# Tuning an antibody against 4a-hydroxytetrahydrobiopterin dehydratase

The target is 4a-hydroxytetrahydrobiopterin dehydratase from Bacteroidota: MYWNKEEEKISKEFTFKNFKEALNFVNQVGELAEAMNHHPDILLHDYKKVTISLTSHDKGHVTDRDHQLASKIDALV

The starting binder is an antibody Fv: VH: EVQLQQSGAELVKPGASVKLSCKASGYTSSLSLMHWVKQRPGRGLEWIGRIITKFGTTKYNEKFKSKATLTVDKPSSTAYMQLSSLTSEDSAVYYCARLDLSMDLSLMYWGQGTTLTVSS VL: QAVVTQESALTTSPGETVTLTCRSSTGAIRASNLLNWVQEKPDHLFTGLIGGTSNRNPGVPARFSGSLIGNKAALTITGAQTEDEAIYFCALQYNAFLVFGGGTKLTVL

Here is the predicted structure of the unmutated complex.
Amino acid sequence: MYWNKEEEKISKEFTFKNFKEALNFVNQVGELAEAMNHHPDILLHDYKKVTISLTSHDKGHVTDRDHQLASKIDALV
Amino acid sequence: EVQLQQSGAELVKPGASVKLSCKASGYTSSLSLMHWVKQRPGRGLEWIGRIITKFGTTKYNEKFKSKATLTVDKPSSTAYMQLSSLTSEDSAVYYCARLDLSMDLSLMYWGQGTTLTVSS
Amino acid sequence: QAVVTQESALTTSPGETVTLTCRSSTGAIRASNLLNWVQEKPDHLFTGLIGGTSNRNPGVPARFSGSLIGNKAALTITGAQTEDEAIYFCALQYNAFLVFGGGTKLTVL
Repeated sequence: MYWNKEEEKISKEFTFKNFKEALNFVNQVGELAEAMNHHPDILLHDYKKVTISLTSHDKGHVTDRDHQLASKIDALV
Repeated sequence: EVQLQQSGAELVKPGASVKLSCKASGYTSSLSLMHWVKQRPGRGLEWIGRIITKFGTTKYNEKFKSKATLTVDKPSSTAYMQLSSLTSEDSAVYYCARLDLSMDLSLMYWGQGTTLTVSS
Repeated sequence: QAVVTQESALTTSPGETVTLTCRSSTGAIRASNLLNWVQEKPDHLFTGLIGGTSNRNPGVPARFSGSLIGNKAALTITGAQTEDEAIYFCALQYNAFLVFGGGTKLTVL
């Protein structure tokens, strides 16, 4: 599944086996975001689904850093 | 400086299993991937799979899914690859390669390789 | 399945500039592919050279540089030296999968 491009962001929804695996993924994304100093919006919902949204607030649009972080997030799954 | 030390050469018989190791030292990173790679003469480099060292989660190349099992021992910073039901096609040099996802850099560091010979 | 293509062999001379290329069957190579260049010297000595398209690993000489040119990734050696004779692989990431090119044998005469 590809990252959806919306107005000034990209987003992707990930579905896991259960709540624990979804929460583990959230923690993995958090570690990556801290390491890159680039923080996505993270929504854990429906107990096993996680929506990740990325944009560069200082630029007001999606940049190469957003695509790089998206690719690193995809590498976690 | 990141260093990867792999276990020594192995000579094994067909049908056996072997467990290869890769010990990381020289720094700590909050998030890294340990990749495993097969090299045979004239066949280039083949990606076997990777393990996320902090979480133990794995992804495999479909070709190796029933052949290889990746694990990690966090206290010793050692990654392992077990190869099962060995045949002569498994004779190769196997590398571990660490991809550091921290910071803005995506740098790779390589182990020295382990030669596996499967011989009847 | 993605196929990554490199020149099979290139020949250069000491002091010359040489460019190795890496192409993906799936389309243009982008920053999102987290491109790596790796050098193989005799006795299976693998050394990471470039990560993230253009970032040199620590200790890699400044004559090595990485870039994107058109649809391809490029490794440029500015002022090649005899010790640069080696096999060079590119590696591209597609989601969680890593794909290697076939490798380029660089001869420096």

Antibody residues and mutations are marked HC for the heavy chain or LC for the light chain, and unmarked residues belong to the target. Numbering runs sequentially along each chain. All structures and outcomes here are computed predictions, and none is a laboratory measurement.

The site is mostly helical. At the start, HC L31 and HC I52 rest against the target's hydrophobic L32 and L76, and HC F55 lies across Q28 and E31. Salt bridges join HC K54 to E31 and HC D104 to R65. The backbone of CDR-H3, the third heavy-chain binding loop, hydrogen-bonds to K72 and A35, while HC R50 bonds to the backbone of A75. The light chain meets S71 and K72.

## 1. HC L31N and HC I52E

How would you describe the impact of HC L31N and HC I52E on binding? Negative, by prediction, so the starting design stays.

The original side chains lie against L32 and L76. The mutant cannot be placed reliably on the target, so its contacts are unknown, but an amide and a carboxylate are plausibly poor partners for leucines.

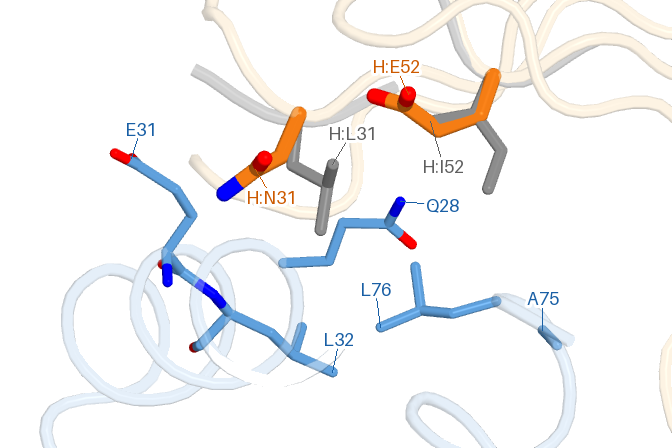
HC L31N and HC I52E are laid onto the earlier pose, with old side chains in gray, new ones in orange and target residues, including L32 and L76, in blue. Throughout, dashed lines are the polar contacts of just the one model drawn; a bond that most other predictions lack is treated as absent in the text.

## 2. LC N95G

Which direction does affinity move with LC N95G? It is predicted to stay about where it is, and the mutation is not kept.

The asparagine only grazes D74 and A75, and glycine does the same while also brushing S71. Contacts appear elsewhere, including a hydrogen bond from HC S106 to K72, without a net benefit.

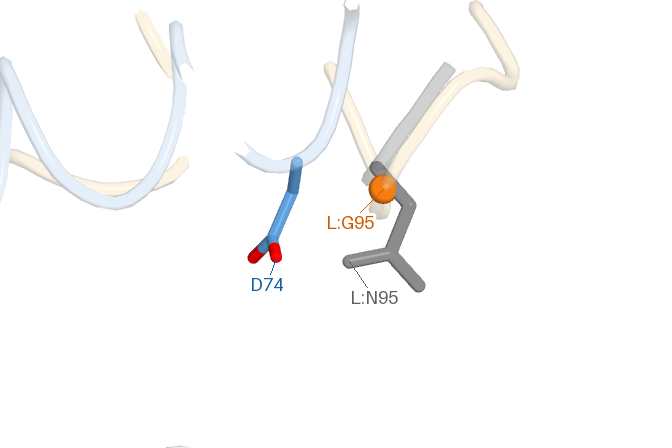
LC N95G is shown beside target D74.

## 3. HC S102A

Does HC S102A affect how the antibody binds? It seems to: predicted binding improves greatly, making this the best design so far.

Either side chain only brushes A35. Nearby, the HC D104 backbone gains a hydrogen bond to Q68, and HC L101 loses its packing against K72. Removing the hydroxyl may let the loop settle differently, though these contacts hardly explain so large a gain.

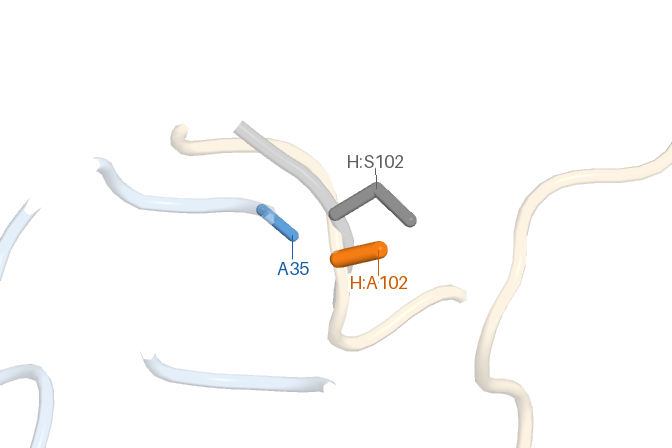
HC S102A is shown beside target A35.

## 4. HC R50K and HC A102L

Is HC R50K with HC A102L an improvement or a regression over the best design so far? A predicted regression, and neither is kept.

The arginine bonds to the backbone of A75 and L76, whereas lysine bonds to that of A75 and V77. The new leucine reaches E31 and L32, but E31 loses its salt bridge with HC K54 and its packing with HC F55. The leucine may be crowding out useful neighbours, although either mutation could be responsible.

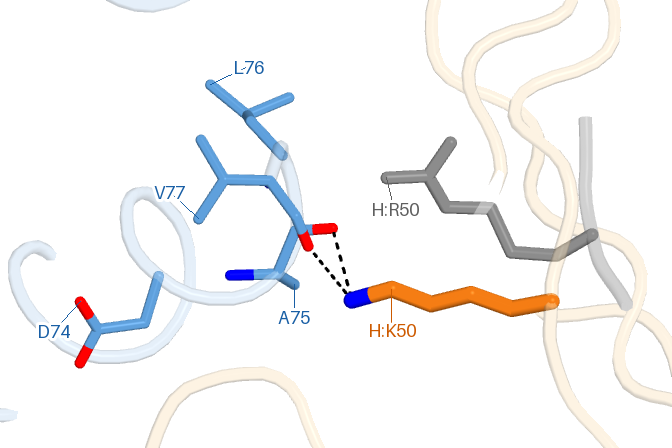
HC R50K is shown with target D74, A75, L76 and V77.

## 5. LC A96M

What impact does LC A96M have on binding? Most likely a negative one, as modelled, so alanine stays.

Alanine skims D74, A75 and V77, and the longer methionine finds no firmer hold. Some packing appears elsewhere, but hydrogen bonds from HC R50 to L76 and HC D104 to Q68 disappear. Extra bulk beside the target's C-terminus may shift the fit.

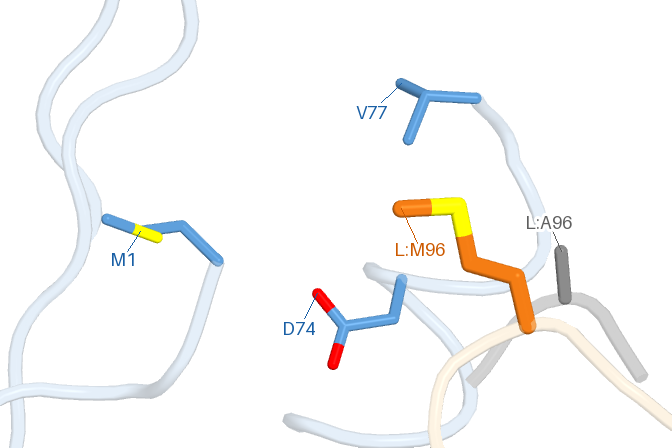
LC A96M is shown near target M1, D74 and V77, with the old binder laid onto the new pose.

## 6. HC S32A

Which way does affinity move with HC S32A? Upward, by prediction, and this mutant becomes the best design so far.

Neither residue keeps steady contact with the target, and HC F55 even loses its packing against N27. The contacts do not explain the gain, which could come from the shape of CDR-H1.

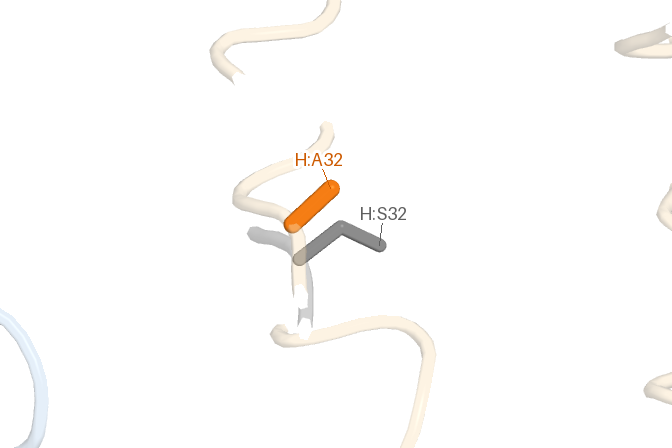
HC S32A is shown with no target residue close enough to draw.

## 7. HC L31M, HC A102S, HC M103S and LC N95G

Do HC L31M, HC A102S, HC M103S and LC N95G together affect binding? They seem to: modelled binding weakens sharply, and the set is dropped.

HC M31 still meets L32, HC S103 keeps the backbone bond to K72, and LC G95 remains peripheral. HC S102 now presses against A35, while LC S32 loses its packing with Q68. The serine at HC 102 is the natural suspect because it reverses the large gain of mutant 3, but this mutant does not isolate it.

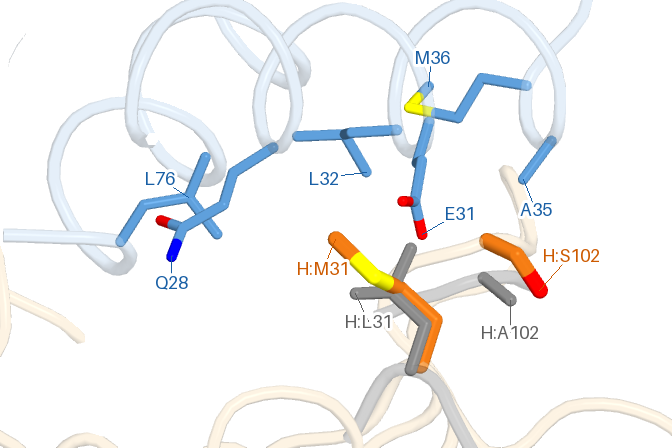
HC L31M and HC A102S are shown with target residues including E31, L32 and A35.

## 8. HC S106Y

Is HC S106Y a step forward or back for binding? A step back, as computed, so serine stays.

Serine scarcely reaches K72, whereas the tyrosine lies against it. Meanwhile LC L34 loses its packing with K72, as does LC S32 with Q68. The ring appears to compete for space that the light chain already uses.

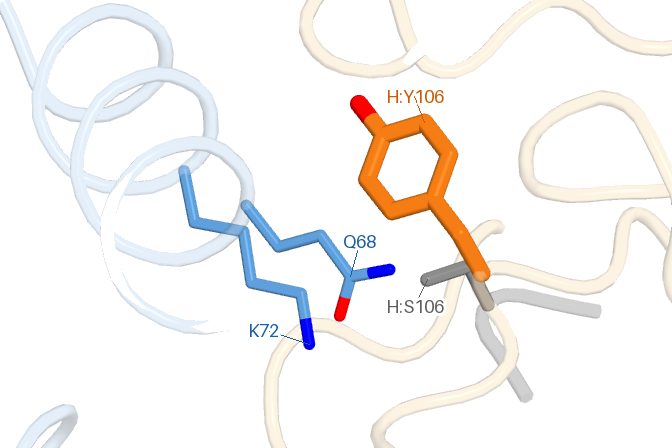
HC S106Y is shown with target Q68 and K72.

## 9. HC T53V

How would you describe the effect of HC T53V on binding? Strongly negative, by prediction, and threonine is retained.

Neither residue has a lasting target contact, and the loss of packing between LC S32 and Q68 explains little. Valine resembles threonine in shape but lacks its hydroxyl, which may help hold CDR-H2 in position.

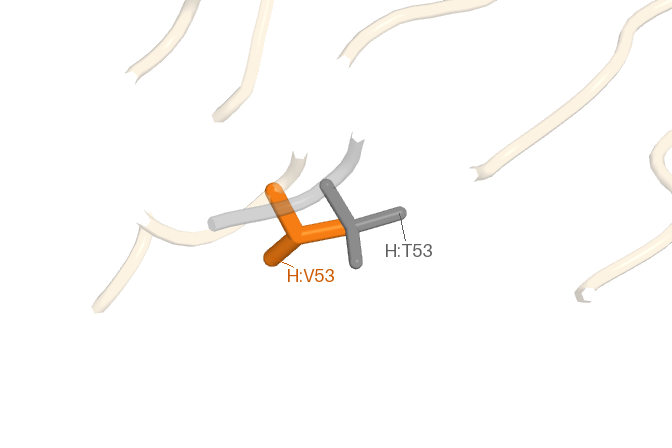
HC T53V is shown with no target residue near enough to draw.

## 10. HC L31M and LC N33S

Where does affinity go with HC L31M and LC N33S? Predicted affinity rises, and both mutations join the best design so far.

Methionine keeps leucine's contact with L32 and extends to E31, while LC 33 only brushes S71 before and after. HC F55 regains N27, and HC T57 hydrogen-bonds to Q28. A flexible hydrophobic side chain may follow this helix more closely, but the credit belongs to the pair.

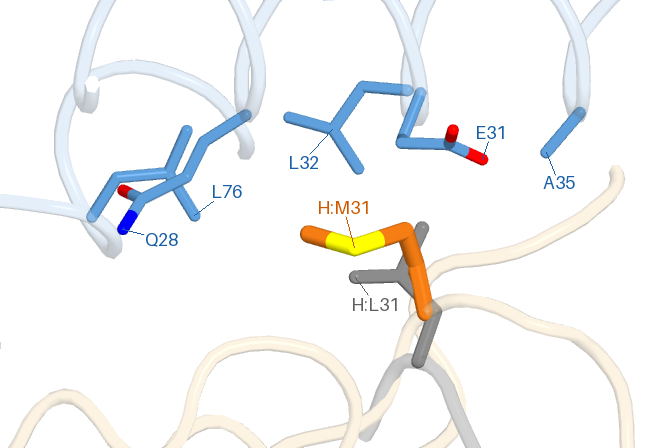
HC L31M is shown with target residues including E31 and L32.

## 11. HC M108L

Does HC M108L change how the antibody binds? It doesn't appear to: predicted binding is about the same, and methionine stays.

Neither hydrophobic side chain holds a steady target contact. Elsewhere HC T57 gains a hydrogen bond to N24 and HC D104 loses its salt bridge with R65, changes that may offset each other.

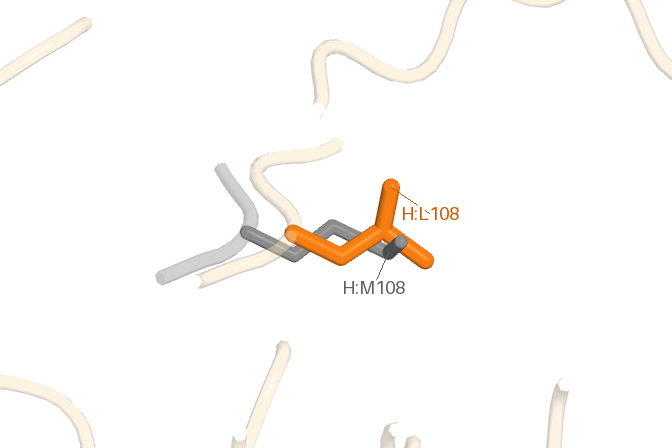
HC M108L is shown with no target residue in drawing range.

## 12. HC I52T, HC A102M, LC S32N and LC Q93V

Is the mutant with HC I52T, HC A102M, LC S32N and LC Q93V an improvement or a regression? A large predicted regression, so it is set aside.

HC 52 trades packing against L76 for a hydrogen bond to Q28. HC M102 spreads over E31, L32 and A35, while HC M31 loses L32. LC N32 adds a bond to the H67 backbone, and LC 93 stays against A75. Disturbing the original cover of L32 and L76 may outweigh the new bonds.

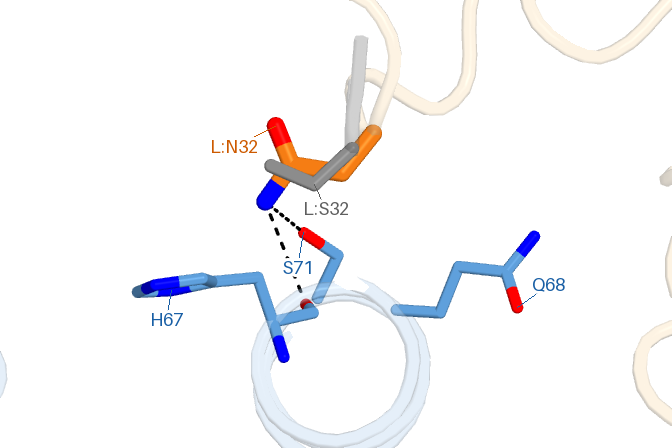
LC S32N is shown with target H67, Q68 and S71.

## 13. HC M103S

What is the impact of HC M103S on binding? Negligible, as modelled, and it is not carried forward.

Both residues hydrogen-bond to K72 through the backbone, which probably explains why the side chain matters little. It also makes this mutation a less likely cause of the decline in mutant 7.

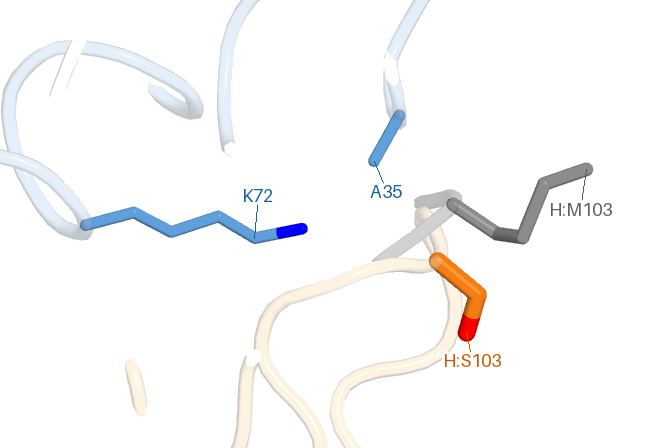
HC M103S is shown with target A35 and K72.

## 14. HC T57D, HC L101F, HC L107Q and LC N95G

Which direction does affinity take with HC T57D, HC L101F, HC L107Q and LC N95G? Upward, by prediction, and all four enter the best design so far.

HC D57 keeps the hydrogen bond to Q28 and adds N24, despite lying near the like-charged E21. HC F101 preserves leucine's contacts with L32 and K72, perhaps filling the space more fully. HC 107 still has no steady contact, LC 95 remains marginal, and the HC L105 backbone gains a bond to K72. No single mutation can take the credit.

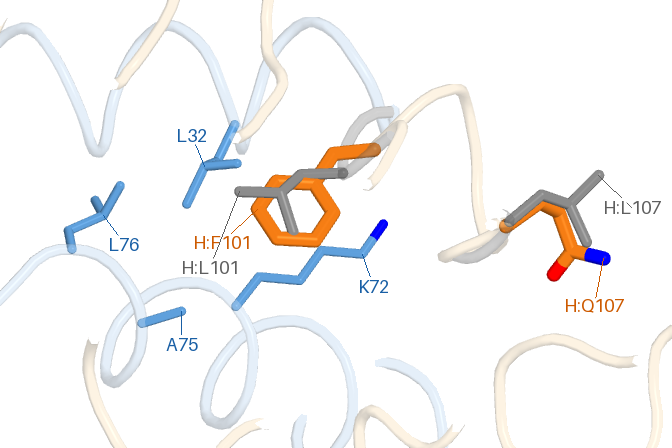
HC L101F and HC L107Q are shown with target L32, K72, A75 and L76.

## 15. HC A102E and HC M103R

Do HC A102E and HC M103R affect binding? They don't appear to: the prediction is about level, and neither is kept.

HC E102 only grazes A35, and HC R103 retains the backbone bonds to A35 and K72. In this pairing, at least, HC 102 tolerates a larger, charged residue, so a rule that it must be small or nonpolar would be too simple.

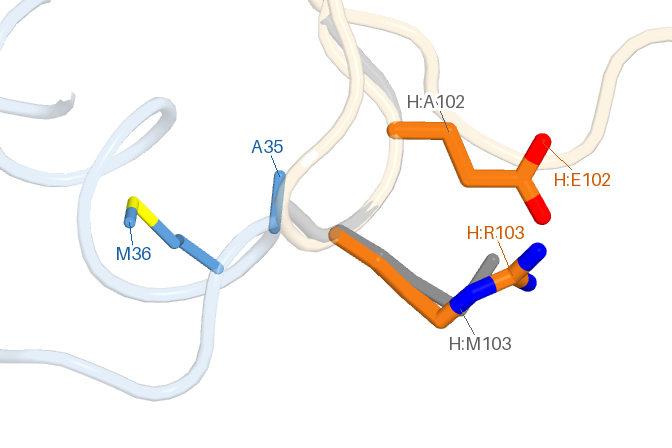
HC M103R and HC A102E are shown with target A35 and M36.

## 16. HC M31L, HC F55N, HC D57Q and HC F101Y

Do HC M31L, HC F55N, HC D57Q and HC F101Y improve on the best design so far or fall behind it? They fall far behind in predicted binding and are dropped.

HC L31 still meets E31 and L32. Where HC F55 covers N27, Q28 and E31, however, asparagine only skims Q28. HC 57 leaves N24 and Q28 for the L76 backbone, and HC Y101 adds packing with A75 but loses its backbone bond to K72. Losing the ring at HC 55 and bringing a hydroxyl near L32 are both plausible costs.

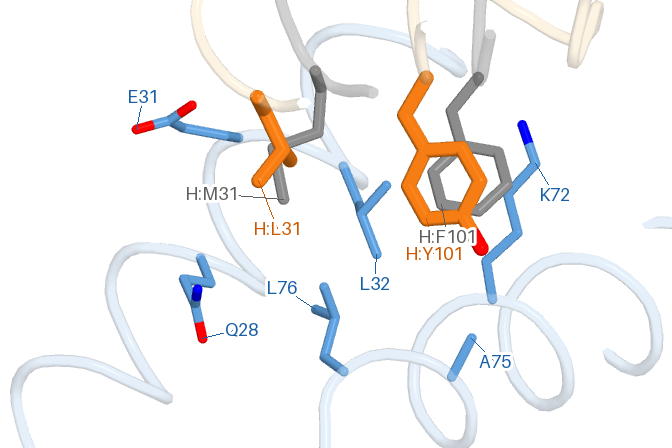
HC F101Y and HC M31L are shown with target residues including L32, K72 and A75.

## 17. HC M31T, HC M103E, HC L105Q and LC S32N

How would you describe the impact of HC M31T, HC M103E, HC L105Q and LC S32N? Negative for predicted binding, so none is kept.

The shorter HC T31 retains E31 but loses L32. HC 103 and HC 105 lose their backbone bonds to K72, and HC 103 also loses its bond to A35. LC N32 adds hydrogen bonds to H67 and S71, apparently too little to compensate. Even backbone contacts, it seems, can depend on the surrounding side chains.

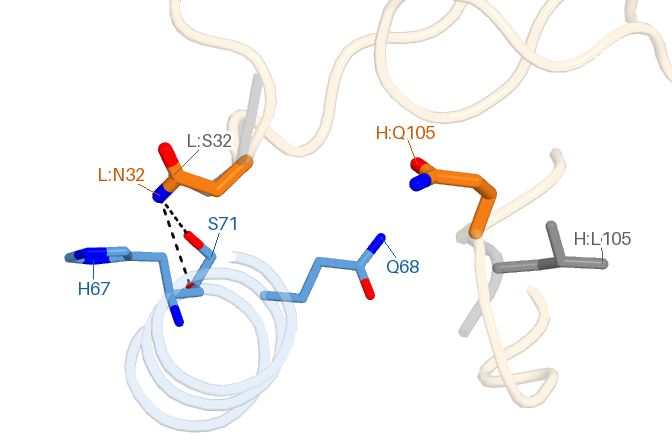
LC S32N and HC L105Q are shown with target H67, Q68 and S71.

## 18. HC S30K, HC K54H, LC L34Q and LC G95I

Which way does affinity move with HC S30K, HC K54H, LC L34Q and LC G95I? Steeply downward, as computed, and the set is discarded.

No dependable pose emerges, so only the old contacts offer clues. Histidine, mostly uncharged, would replace the HC K54 salt bridge to E31 poorly, and glutamine would put a polar group where LC L34 rests against S71 and K72. The other mutations add bulk at positions that only brush the target.

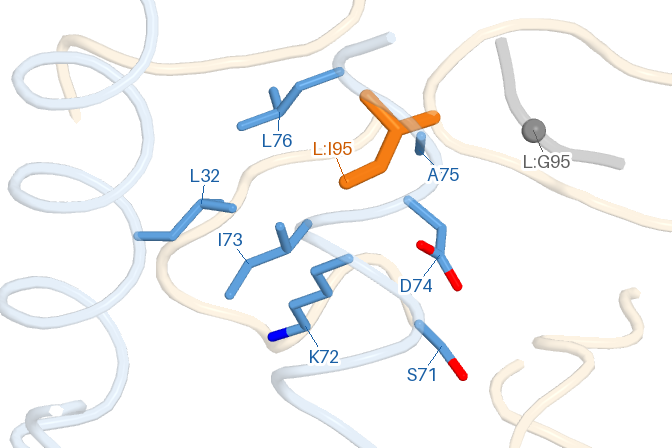
LC G95I is laid onto the earlier pose, with target residues including S71, D74 and A75.

## What this target wants from a binder

The best design overall is mutant 14: VH: EVQLQQSGAELVKPGASVKLSCKASGYTSSMALMHWVKQRPGRGLEWIGRIITKFGDTKYNEKFKSKATLTVDKPSSTAYMQLSSLTSEDSAVYYCARLDFAMDLSQMYWGQGTTLTVSS VL: QAVVTQESALTTSPGETVTLTCRSSTGAIRASSLLNWVQEKPDHLFTGLIGGTSNRNPGVPARFSGSLIGNKAALTITGAQTEDEAIYFCALQYGAFLVFGGGTKLTVL

It carries HC L31M, HC S32A, HC T57D, HC L101F, HC S102A, HC L107Q, LC N33S and LC N95G. Its predicted binding is far better than the start's, and its interface is modelled with confidence.

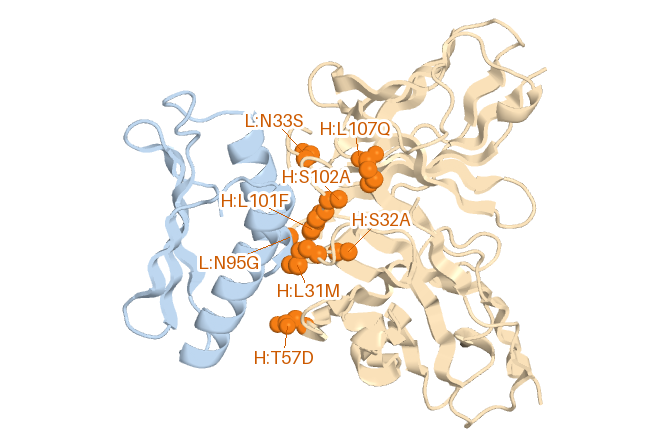
The final complex shows the target in pale blue and the binder in pale orange, with side chains that differ from the start as orange spheres.

The predictions favor hydrophobic cover for L32 and L76, supplied by HC M31, HC I52 and HC F101, with aromatic HC F55 over N27, Q28 and E31 and LC L34 against K72. Around these, they favor positive HC K54 opposite E31, negative HC D104 opposite R65, HC R50 bonding to the backbone of A75 and L76, and HC D57 bonding to N24 and Q28. Much of this evidence comes from grouped mutations or the modelled contacts alone, so individual contributions are uncertain.

They also favor loops that keep their backbone bonds: HC 101, HC 103 and HC 105 to K72, LC 32 to S71, and LC 96 to V77. Single mutations support alanine over serine at HC 32 and HC 102, and threonine over valine at HC 53, although these positions have little or no target contact.

The predictions argue against bulk at HC 106 and LC 96, polar replacements for the hydrophobic contacts, and side chains that gain a contact by displacing a neighbour.